# Mutating an antibody against ClpS

Our target was the ATP-dependent Clp protease adapter protein ClpS from Bdellovibrio sp.

Target sequence: MSTRPLNNPDFDLDIDNETEEPKQYKVLLMNDDYTPMDFVIFVLKKFFNKNETDAYQIMLDVHNKGSGLCGIYTFEVAESKVSQVNQFSKANQHPLTATLEEM

Starting antibody Fv (heavy chain H: and light chain L:, each numbered sequentially): VH: QVQLVQSGAEVKKPGASVKVSCKASGYTFTSYSMQWVRQAPGQGLEWMGEIFPSVGEAEYTENFKDRVTMTRDTSTSTVYMELSSLRSEDTAVYYCARFPKGPSRKPSLDVWGQGTLVTVSS VL: DIQMTQSPSSLSASVGDRVTITCGASENIDDNLNWYQQKPGKAPKLLIYGASNLEDGVPSRFSGSGSGTDFTLTISSLQPEDFATYYCQNSKETPLTFGQGTKVEIK

In silico complex, binder last:
């Protein structure tokens, strides 16, 4: 009794096309108990080009939700933003940190 | 008991400088930005700029950026506004005001200093 | 810069009148609009924030409405203590510009 072989001509149905659709990353500010709220607002305006009310709302998310979404970027841009924020926070002696995570 | 208490009235000659102080009490000084607004006699309110006490950085309107400097002293919870090269048109009441109010509400100037009259006359 | 234009520049009204003041923004500011009251010789006092939210301690005869570019402050029944100058303010982005003011006077 013969059996038909399994035919799986397309084992990779997902197209991995990094040159056409680069992966996107969220940049988040993380809450801590020590960083002043106006410092968070300033960071959002300076590094993420947020207007007054958007910066304030994201600061509230950091305070109330533990993190705030600052933007969505390609990996290289997200990494640069994280580095800029963390360096600036350290230079001003605040523990505020940014992180990135894949969408 | 949030309060903003400003320095007293000043009389200056054209070309001089003035430095107005605004002492904050009753809240965490470094958690709110401070705004400066002026009002010429019989005129409306003119926004001049804001300072972030946690970093000491400021933003000014284009009209004032070459003549105004805003600073703060976190040890005394005080902001300062210095306006240089004074002209008669700078005669006004100068206000400091706190921005924003509380974590669940839209930003506003909820607490104002009493104002400081600066008179520029020859 | 966002420009704020109030109308009228002044008005005369009697105690008990319904008073309406309008404020137009040169571009969309969503609901990021504040209203202030100022009496002579005094600092401004916040009345309404976020276009329609009444500040604590402000009488309920004051109300705000609008969104986008067109906003209204209404005093439903004018009282003697309401004779003052009223200002709107953009709070969306710096410069945080004010309207030119509306003076409400006793008729």
């Amino acid at each position: 009794m013969s059996t038909r072989p399994l035919n799986n001509p397309d084992f990779d149905l997902d197209i991995d096309n990094e040159t056409e659709e680069p992966k996107q990353y969220k940049v988040l500010l993380m809450n801590d108990d020590y960083t002043p709220m106006d410092f968070v607002i300033f960071v959002l305006k300076k590094f993420f080009n947020k207007n007054e009310t958007d910066a304030y709302q994201i600061m509230l998310d950091v305070h109330n939700k533990g993190s705030g979404l600052c933007g969505i970027y390609t990996f290289e841009v997200a990494e640069s933003k994280v580095s800029q924020v963390n360096q600036f926070s350290k230079a001003n002696q605040h523990p505020l940190t940014a992180t990135l995570e894949e969408m | 008991q949030v309060q903003l208490v400003q320095s007293g009235a000043e009389v200056k000659k054209p070309g001089a400088s003035v430095k107005v102080s605004c002492k904050a009490s009753g809240y965490t000084f470094t958690s709110y930005s401070m705004q400066w607004v002026r009002q010429a006699p019989g005129q409306g309110l003119e926004w001049m700029g804001e300072i972030f006490p946690s970093v000491g950085e400021a933003e000014y309107t284009e009209n004032f950026k070459d003549r105004v400097t805003m600073t703060r002293d976190t040890s005394t919870s005080t902001v300062y506004m210095e306006l240089s090269s004074l002209r008669s048109e700078d005669t006004a009441v100068y206000y400091c005001a706190r921005f924003p109010k509380g974590p669940s509400r839209k930003p506003s100037l909820d607490v104002w200093g009493q104002g400081t009259l600066v008179t520029v006359s020859s | 810069d966002i420009q704020m234009t109030q109308s009228p520049s002044s008005l005369s009204a009697s105690v008990g009148d319904r008073v309406t003041i309008t404020c137009g923004a040169s571009e969309n500011i969503d609901d990021n609009l504040n209203w202030y009251q100022q009496k002579p010789g005094k600092a401004p006092k916040l009345l309404i924030y976020g276009a329609s939210n009444l500040e604590d301690g402000v009488p309920s005869r004051f109300s705000g409405s609008g969104s986008g570019t067109d906003f209204t402050l209404t005093i439903s029944s004018l009282q003697p203590e309401d004779f003052a100058t009223y200002y709107c303010q953009n709070s969306k982005e710096t410069p945080l510009t004010f309207g030119q003011g509306t003076k409400v006077e006793i008729k």

All the structures and binding outcomes here were predicted by computer rather than measured.

## Candidate 1

We began with H:p.Tyr32Arg, H:p.Ser54Ile, H:p.Phe99Asn and L:p.Ser91Gly. Predicted affinity decreased sharply from the starting design. Originally, H:Ser54 hydrogen-bonded to target Asp38 and H:Phe99 rested against target Glu52, while the other two residues only grazed ClpS. Isoleucine cannot make that side-chain bond, which may have mattered, but the candidate could not be placed reliably, so we could not assign blame.

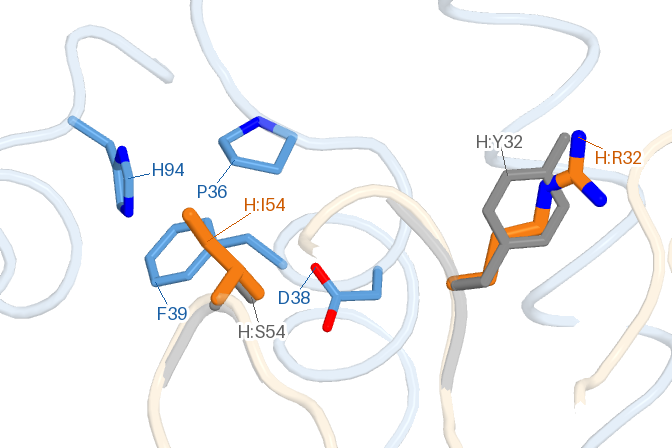
H:p.Ser54Ile and H:p.Tyr32Arg are overlaid on the earlier pose near target Pro36, Asp38 and Phe39, with old side chains gray, new ones orange and target residues blue. Dashes in these pictures mark polar contacts in a single prediction; the text goes by what most predictions agree on, which may be fewer bonds.

## Candidate 2

H:p.Ser33Lys and H:p.Pro103Leu, also applied to the starting design, had a strongly negative predicted effect. The serine had brushed target Asp38, and the proline target Tyr56 and Leu60. You might expect a lysine near an aspartate to form a salt bridge, but no trustworthy complex emerged, and the faint original contacts did not explain why.

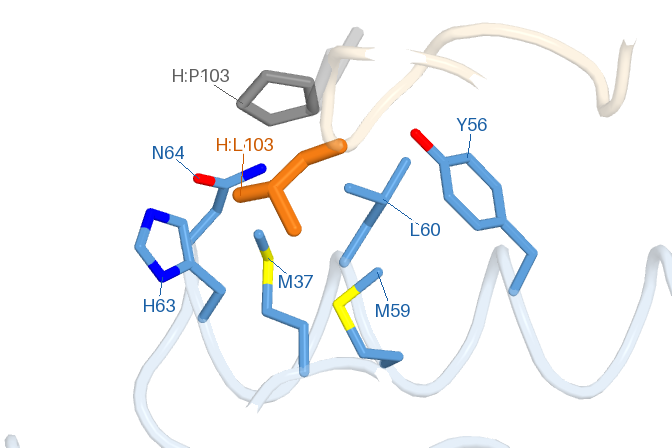
H:p.Pro103Leu is superimposed on the earlier pose beside target Met37, Tyr56, Leu60 and His63.

## Candidate 3

Next came H:p.Lys101Phe and H:p.Arg105Lys, both in the CDR-H3 loop. Predicted affinity increased, making this the current lead. Both old residues had only skimmed target Tyr56. Now H:Phe101 lay against target Asp38 and Ile41, and the backbone of H:Lys105 hydrogen-bonded to Tyr56. An aromatic ring plausibly suited the nonpolar Ile41 better than a charged lysine did, although either mutation could have supplied the gain.

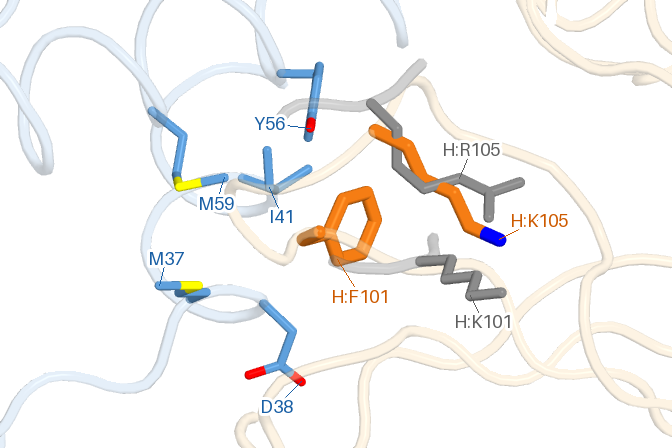
H:p.Lys101Phe and H:p.Arg105Lys appear near target Asp38, Ile41 and Tyr56, with the old binder overlaid on the new pose.

## Candidate 4

With H:p.Ser33Thr and H:p.Ser104Gly, predicted affinity was essentially unchanged, so neither was kept. H:Thr33 just reached target Asp38, where serine had made no lasting contact, and H:Gly104 stayed at the fringe of target Tyr56. Meanwhile, H:Phe101 traded Asp38 for target Tyr56 and Met59, and L:Asn32 gained a hydrogen bond to target Thr53. Contacts, then, could shift without a net benefit.

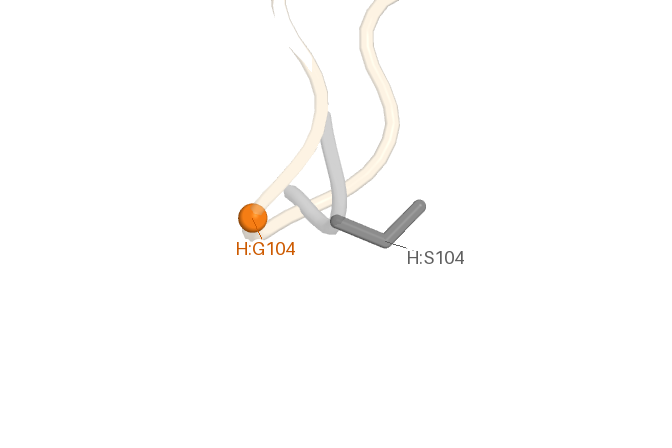
H:p.Ser104Gly is shown with no target residue near enough to draw.

## Candidate 5

Here we had two neighbours, H:p.Gly102Tyr and H:p.Pro103Gly, and the predicted effect was negative. H:Tyr102 met target Met37 but gave up glycine's backbone hydrogen bond to target Tyr56. The proline's contact with target His63 vanished, as did those of H:Phe101 with target Asp38 and L:Thr94 with target Glu52. Exchanging rigid proline for flexible glycine may have loosened the loop.

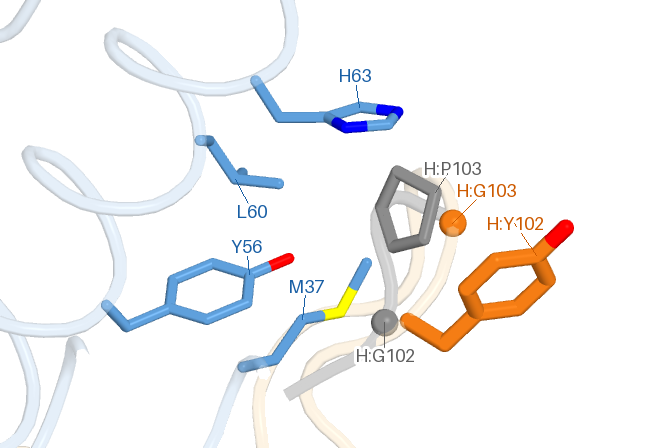
H:p.Gly102Tyr and H:p.Pro103Gly are drawn with target Met37, Tyr56, Leu60 and His63.

## Candidate 6

Pairing H:p.Phe101Leu with H:p.Gly102Tyr decreased predicted affinity. Leucine kept the ring's partners, target Asp38 and Ile41, and added target Met37 and Tyr56. This time H:Tyr102 preserved the backbone bond to Tyr56. The light chain also gained hydrogen bonds to target Thr53, although H:Thr30 left target Pro36. These contacts offered no clear explanation, a reminder that touching more residues need not help.

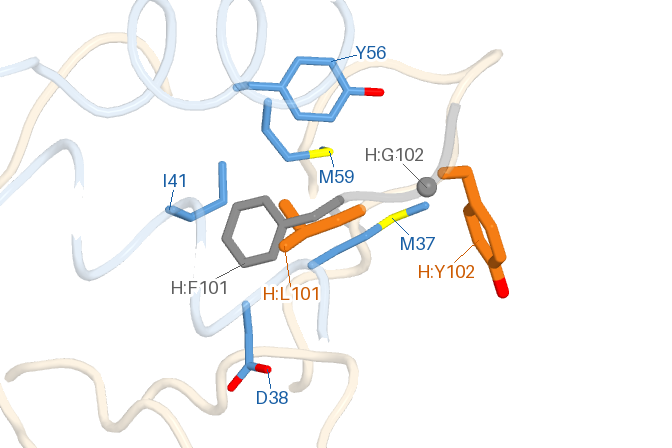
H:p.Phe101Leu and H:p.Gly102Tyr sit beside target Met37, Asp38, Ile41 and Tyr56.

## Candidate 7

For H:p.Ser54Ala with H:p.Phe101Leu, the predicted effect was severely negative. In the current lead, H:Ser54 of CDR-H2 nestled against target Pro36 and hydrogen-bonded to target Asp38 and the backbone of target Phe39. The candidate yielded no dependable pose. Since H:Leu101 had been less damaging in candidate 6, suspicion fell on the missing serine hydroxyl, though that remained an inference.

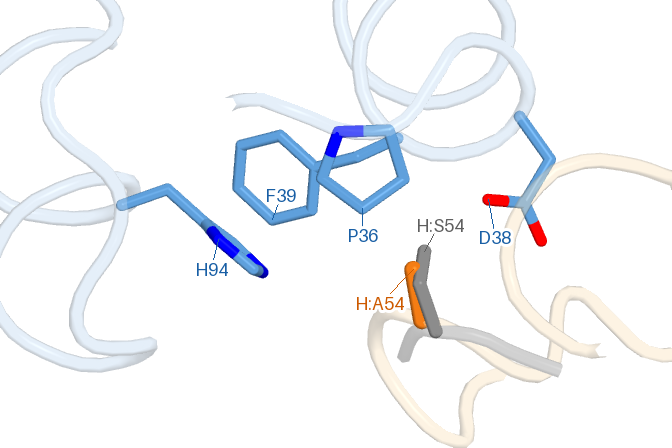
H:p.Ser54Ala is shown among target Pro36, Asp38, Phe39 and His94.

## Candidate 8

Each chain then took one mutation, H:p.Lys105Ile and L:p.Thr94His. Predicted affinity decreased greatly. Histidine hydrogen-bonded to target Lys45 and Glu52, where threonine had simply leaned on Glu52. However, H:Ile105 lost lysine's backbone bond to target Tyr56, and H:Thr30 slipped off target Pro36. Perhaps the branched isoleucine altered the loop's shape; whatever the cause, the new polar contacts did not rescue the pair.

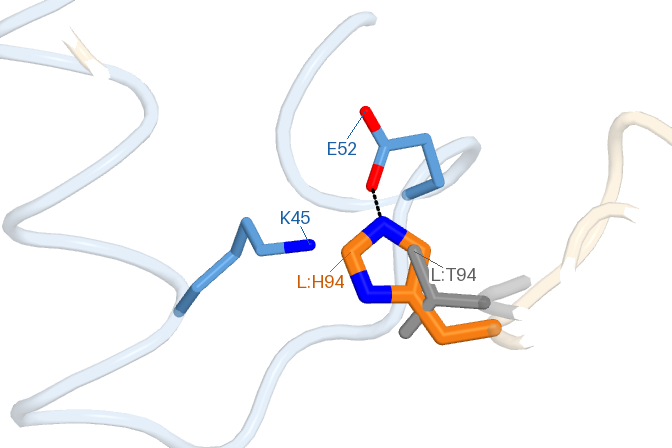
L:p.Thr94His appears next to target Lys45 and Glu52.

## Candidate 9

Combining H:p.Ser33Thr with H:p.Gly102Thr had a positive predicted effect, and both entered the current lead. H:Thr33 lightly touched target Asp38, while H:Thr102 retained the backbone bond to target Tyr56. H:Phe101 gained target Glu52 and Tyr56, and L:Asn32 bonded to target Thr53, although H:Thr30 left target Pro36 and H:Ser54 lost some hydrogen bonding. Threonine may have steadied CDR-H3 better than glycine. H:Thr33 had brought no evident gain in candidate 4, which pointed toward H:Thr102 without isolating it.

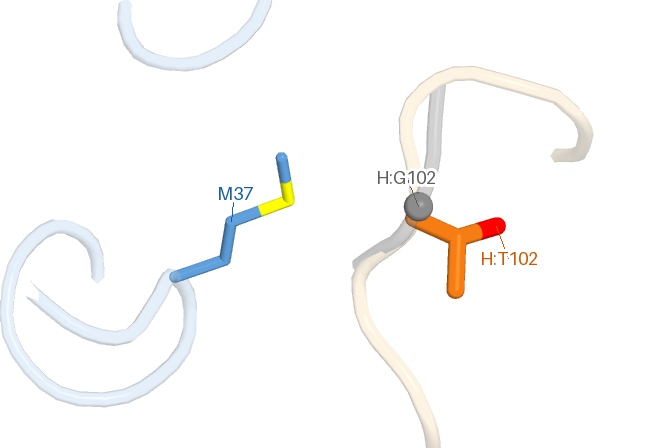
H:p.Gly102Thr is drawn beside target Met37.

## Candidate 10

Two leucines arrived with H:p.Phe99Leu and H:p.Pro107Leu, and predicted affinity decreased. H:Leu99, like the phenylalanine, hardly met target Glu52. H:Leu107 extended proline's contact with target Tyr56 to Glu52 and Thr53. Elsewhere, H:Phe101 moved from Glu52 toward target Met37 and Asp38, and H:Pro103 lost target Met37 and His63. A gain at one end of the loop may therefore have cost the fit at its tip.

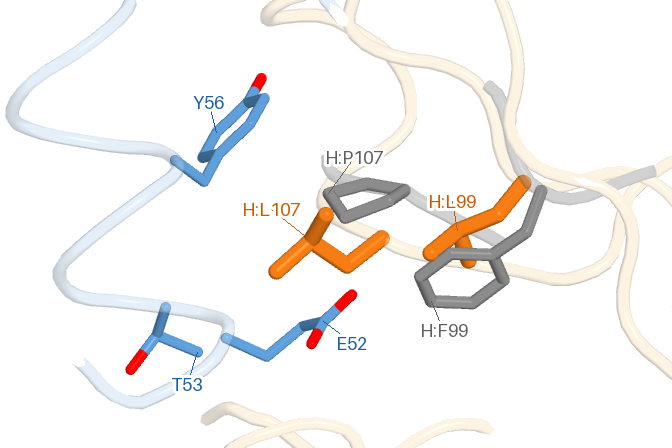
H:p.Pro107Leu and H:p.Phe99Leu are shown with target Glu52, Thr53 and Tyr56.

## Candidate 11

This candidate carried H:p.Tyr32Ser, H:p.Phe101Trp, H:p.Ser104Gly and H:p.Pro107Gln. Predicted affinity increased, and it became the current lead. Tryptophan kept phenylalanine's contacts with target Ile41, Glu52 and Tyr56 while adding Asp38 and Met59. H:Gly104 made a backbone hydrogen bond to Tyr56, where serine had lacked a stable partner. H:Ser32 remained peripheral, and H:Gln107 lay against Tyr56 as proline had.

Farther away, H:Thr30 regained target Pro36, and both it and H:Ser54 made backbone bonds to Asp38. The broad indole ring and an accommodating glycine plausibly worked together, but we could not divide the credit among four mutations.

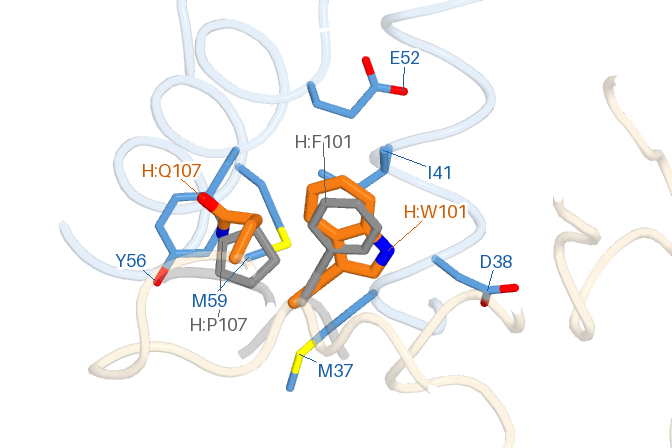
H:p.Phe101Trp and H:p.Pro107Gln appear with target Asp38, Ile41, Glu52, Tyr56 and Met59.

## Candidate 12

The predicted effect of H:p.Trp101Phe with H:p.Gln107Leu was roughly neutral, so the current lead stayed. Phenylalanine covered much the same patch, exchanging target Glu52 for Met37, while leucine reached target Glu52 and Thr53 as well as Tyr56. Hydrogen bonds from H:Gly104 to Tyr56 and L:Asn32 to Thr53 disappeared. Extra packing may have balanced those losses, and either aromatic ring appeared workable.

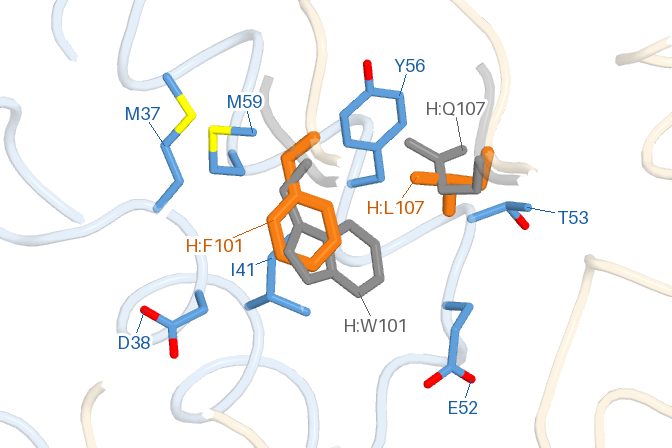
H:p.Trp101Phe and H:p.Gln107Leu are drawn near target Met37, Ile41, Glu52, Thr53 and Tyr56.

## Candidate 13

After H:p.Thr30Leu and H:p.Ser54Ile, we saw a large decrease in predicted affinity. The small polar originals had rested on target Pro36 and hydrogen-bonded to target Asp38. Now the antibody sat in a different pose, with H:Ile54 against target Phe47, Gln84, Gln87 and Phe88, and H:Leu30 grazing the latter two. Bulkier nonpolar side chains seemed to have removed a polar anchor that oriented the binder.

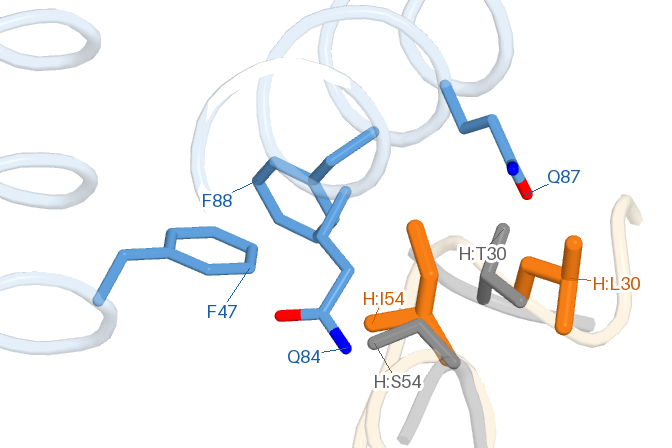
H:p.Ser54Ile and H:p.Thr30Leu appear near target Phe47, Gln84, Gln87 and Phe88, with the old binder superimposed on the new pose.

## Candidate 14

Back in CDR-H3, H:p.Thr102Pro and H:p.Pro103Gln left predicted affinity about level and were not retained. H:Pro102 maintained the backbone bond to target Tyr56, but glutamine gave up the close fit of H:Pro103 against target Met37, Leu60 and His63. Among other shifts, H:Gly104 lost its bond, while H:Pro53 met target Asp38 and H:Phe99 met target Glu52. Those gains, or stiffness from the relocated proline, may have compensated.

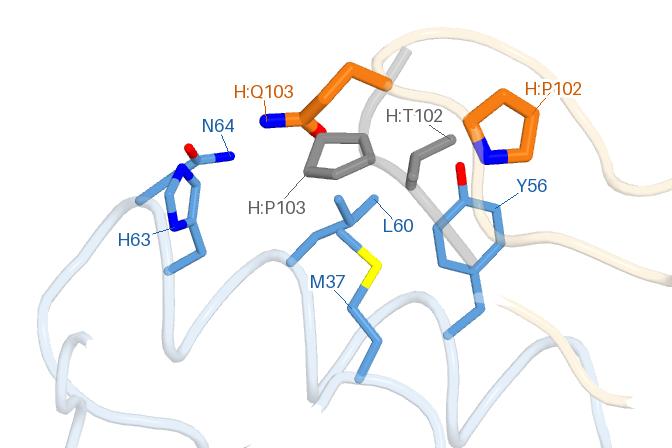
H:p.Pro103Gln and H:p.Thr102Pro sit near target Met37, Tyr56, Leu60 and His63.

## Candidate 15

Together, H:p.Thr30Ile, H:p.Ser31Thr, H:p.Gln107Glu and L:p.Ser91Leu had a large negative predicted effect. H:Ile30 kept target Pro36 but lost the backbone bond to target Asp38, and H:Glu107 let go of target Tyr56. The other two positions stayed marginal. H:Trp101 also lost target Met59, and backbone bonds from H:Gly104 and L:Thr94 disappeared. Repulsion between the new glutamate and target Glu52 was one possible contributor.

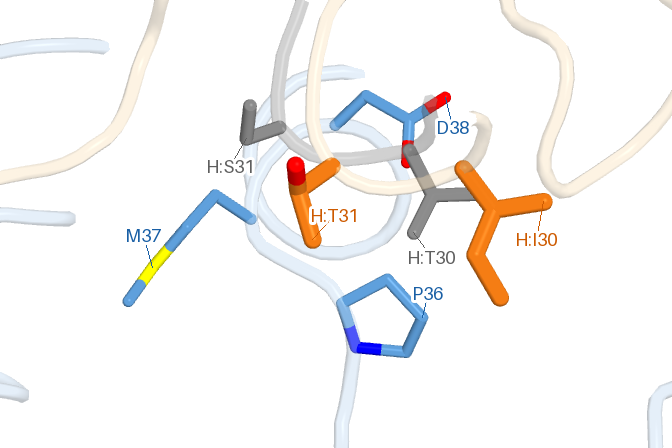
H:p.Thr30Ile and H:p.Ser31Thr are shown beside target Pro36, Met37 and Asp38.

## Candidate 16

When H:p.Trp101Ser accompanied L:p.Thr94Leu, predicted affinity decreased. Serine touched only target Met37, in place of tryptophan's wide footprint. L:Leu94 stayed against target Glu52 but lost the backbone hydrogen bond there. H:Gln107 gained a bond to Glu52, while H:Glu59 lost its salt bridge with target Lys45 and H:Gly104 its bond to target Tyr56. Serine was probably too small for this patch, though the leucine may have shared responsibility.

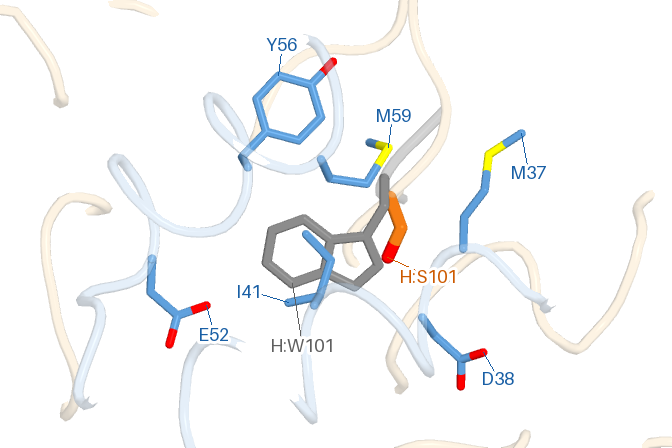
H:p.Trp101Ser is drawn with target Met37, Asp38, Ile41, Glu52, Tyr56 and Met59.

## What this target wanted

Candidate 11 was the best overall, with predicted affinity far above the start. It carried H:p.Tyr32Ser, H:p.Ser33Thr, H:p.Lys101Trp, H:p.Gly102Thr, H:p.Ser104Gly, H:p.Arg105Lys and H:p.Pro107Gln, with the light chain unchanged.

Final design: VH: QVQLVQSGAEVKKPGASVKVSCKASGYTFTSSTMQWVRQAPGQGLEWMGEIFPSVGEAEYTENFKDRVTMTRDTSTSTVYMELSSLRSEDTAVYYCARFPWTPGKKQSLDVWGQGTLVTVSS VL: DIQMTQSPSSLSASVGDRVTITCGASENIDDNLNWYQQKPGKAPKLLIYGASNLEDGVPSRFSGSGSGTDFTLTISSLQPEDFATYYCQNSKETPLTFGQGTKVEIK

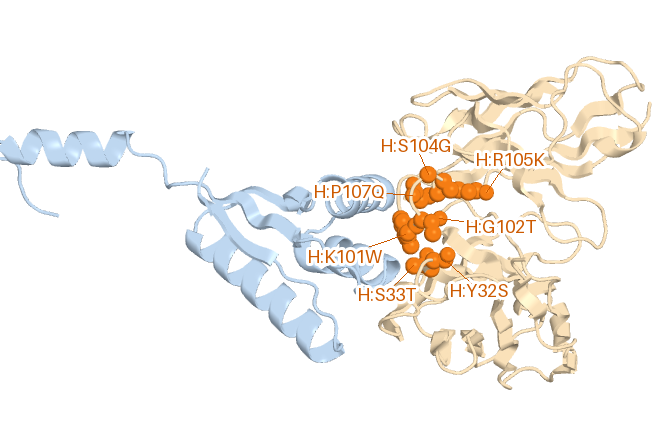
The whole complex shows ClpS in pale blue and the antibody in pale orange, with side chains that differ from the start as orange spheres.

So what did the predictions favor? First, a large aromatic side chain at H:101, tryptophan or phenylalanine, spanning the target's helical surface around Asp38, Ile41, Tyr56 and Met59. Around it, they favored a loop that offered backbone hydrogen bonds to Tyr56, here through H:Thr102, H:Gly104 and H:Lys105. H:Pro103 covered target Met37, Leu60 and His63, although a loop with proline one place earlier did about as well.

Second, they favored small polar residues beside target Pro36 and Asp38, namely H:Thr30 and especially H:Ser54. Next door, the nonpolar H:Phe52 and H:Val55 covered the patch around target Phe42, and H:Glu59 paired with target Lys45, though these were never varied. L:Asn32 and L:Lys92 through L:Thr94 met target Asn51 through Thr53, largely by hydrogen bonding.

Finally, the predictions disfavored candidates with nonpolar replacements at H:30 or H:54, leucine or serine at H:101, tyrosine at H:102, glutamate at H:107, or larger residues at L:94. Mutations always came in groups, so each of these was a reason for caution rather than a firm rule.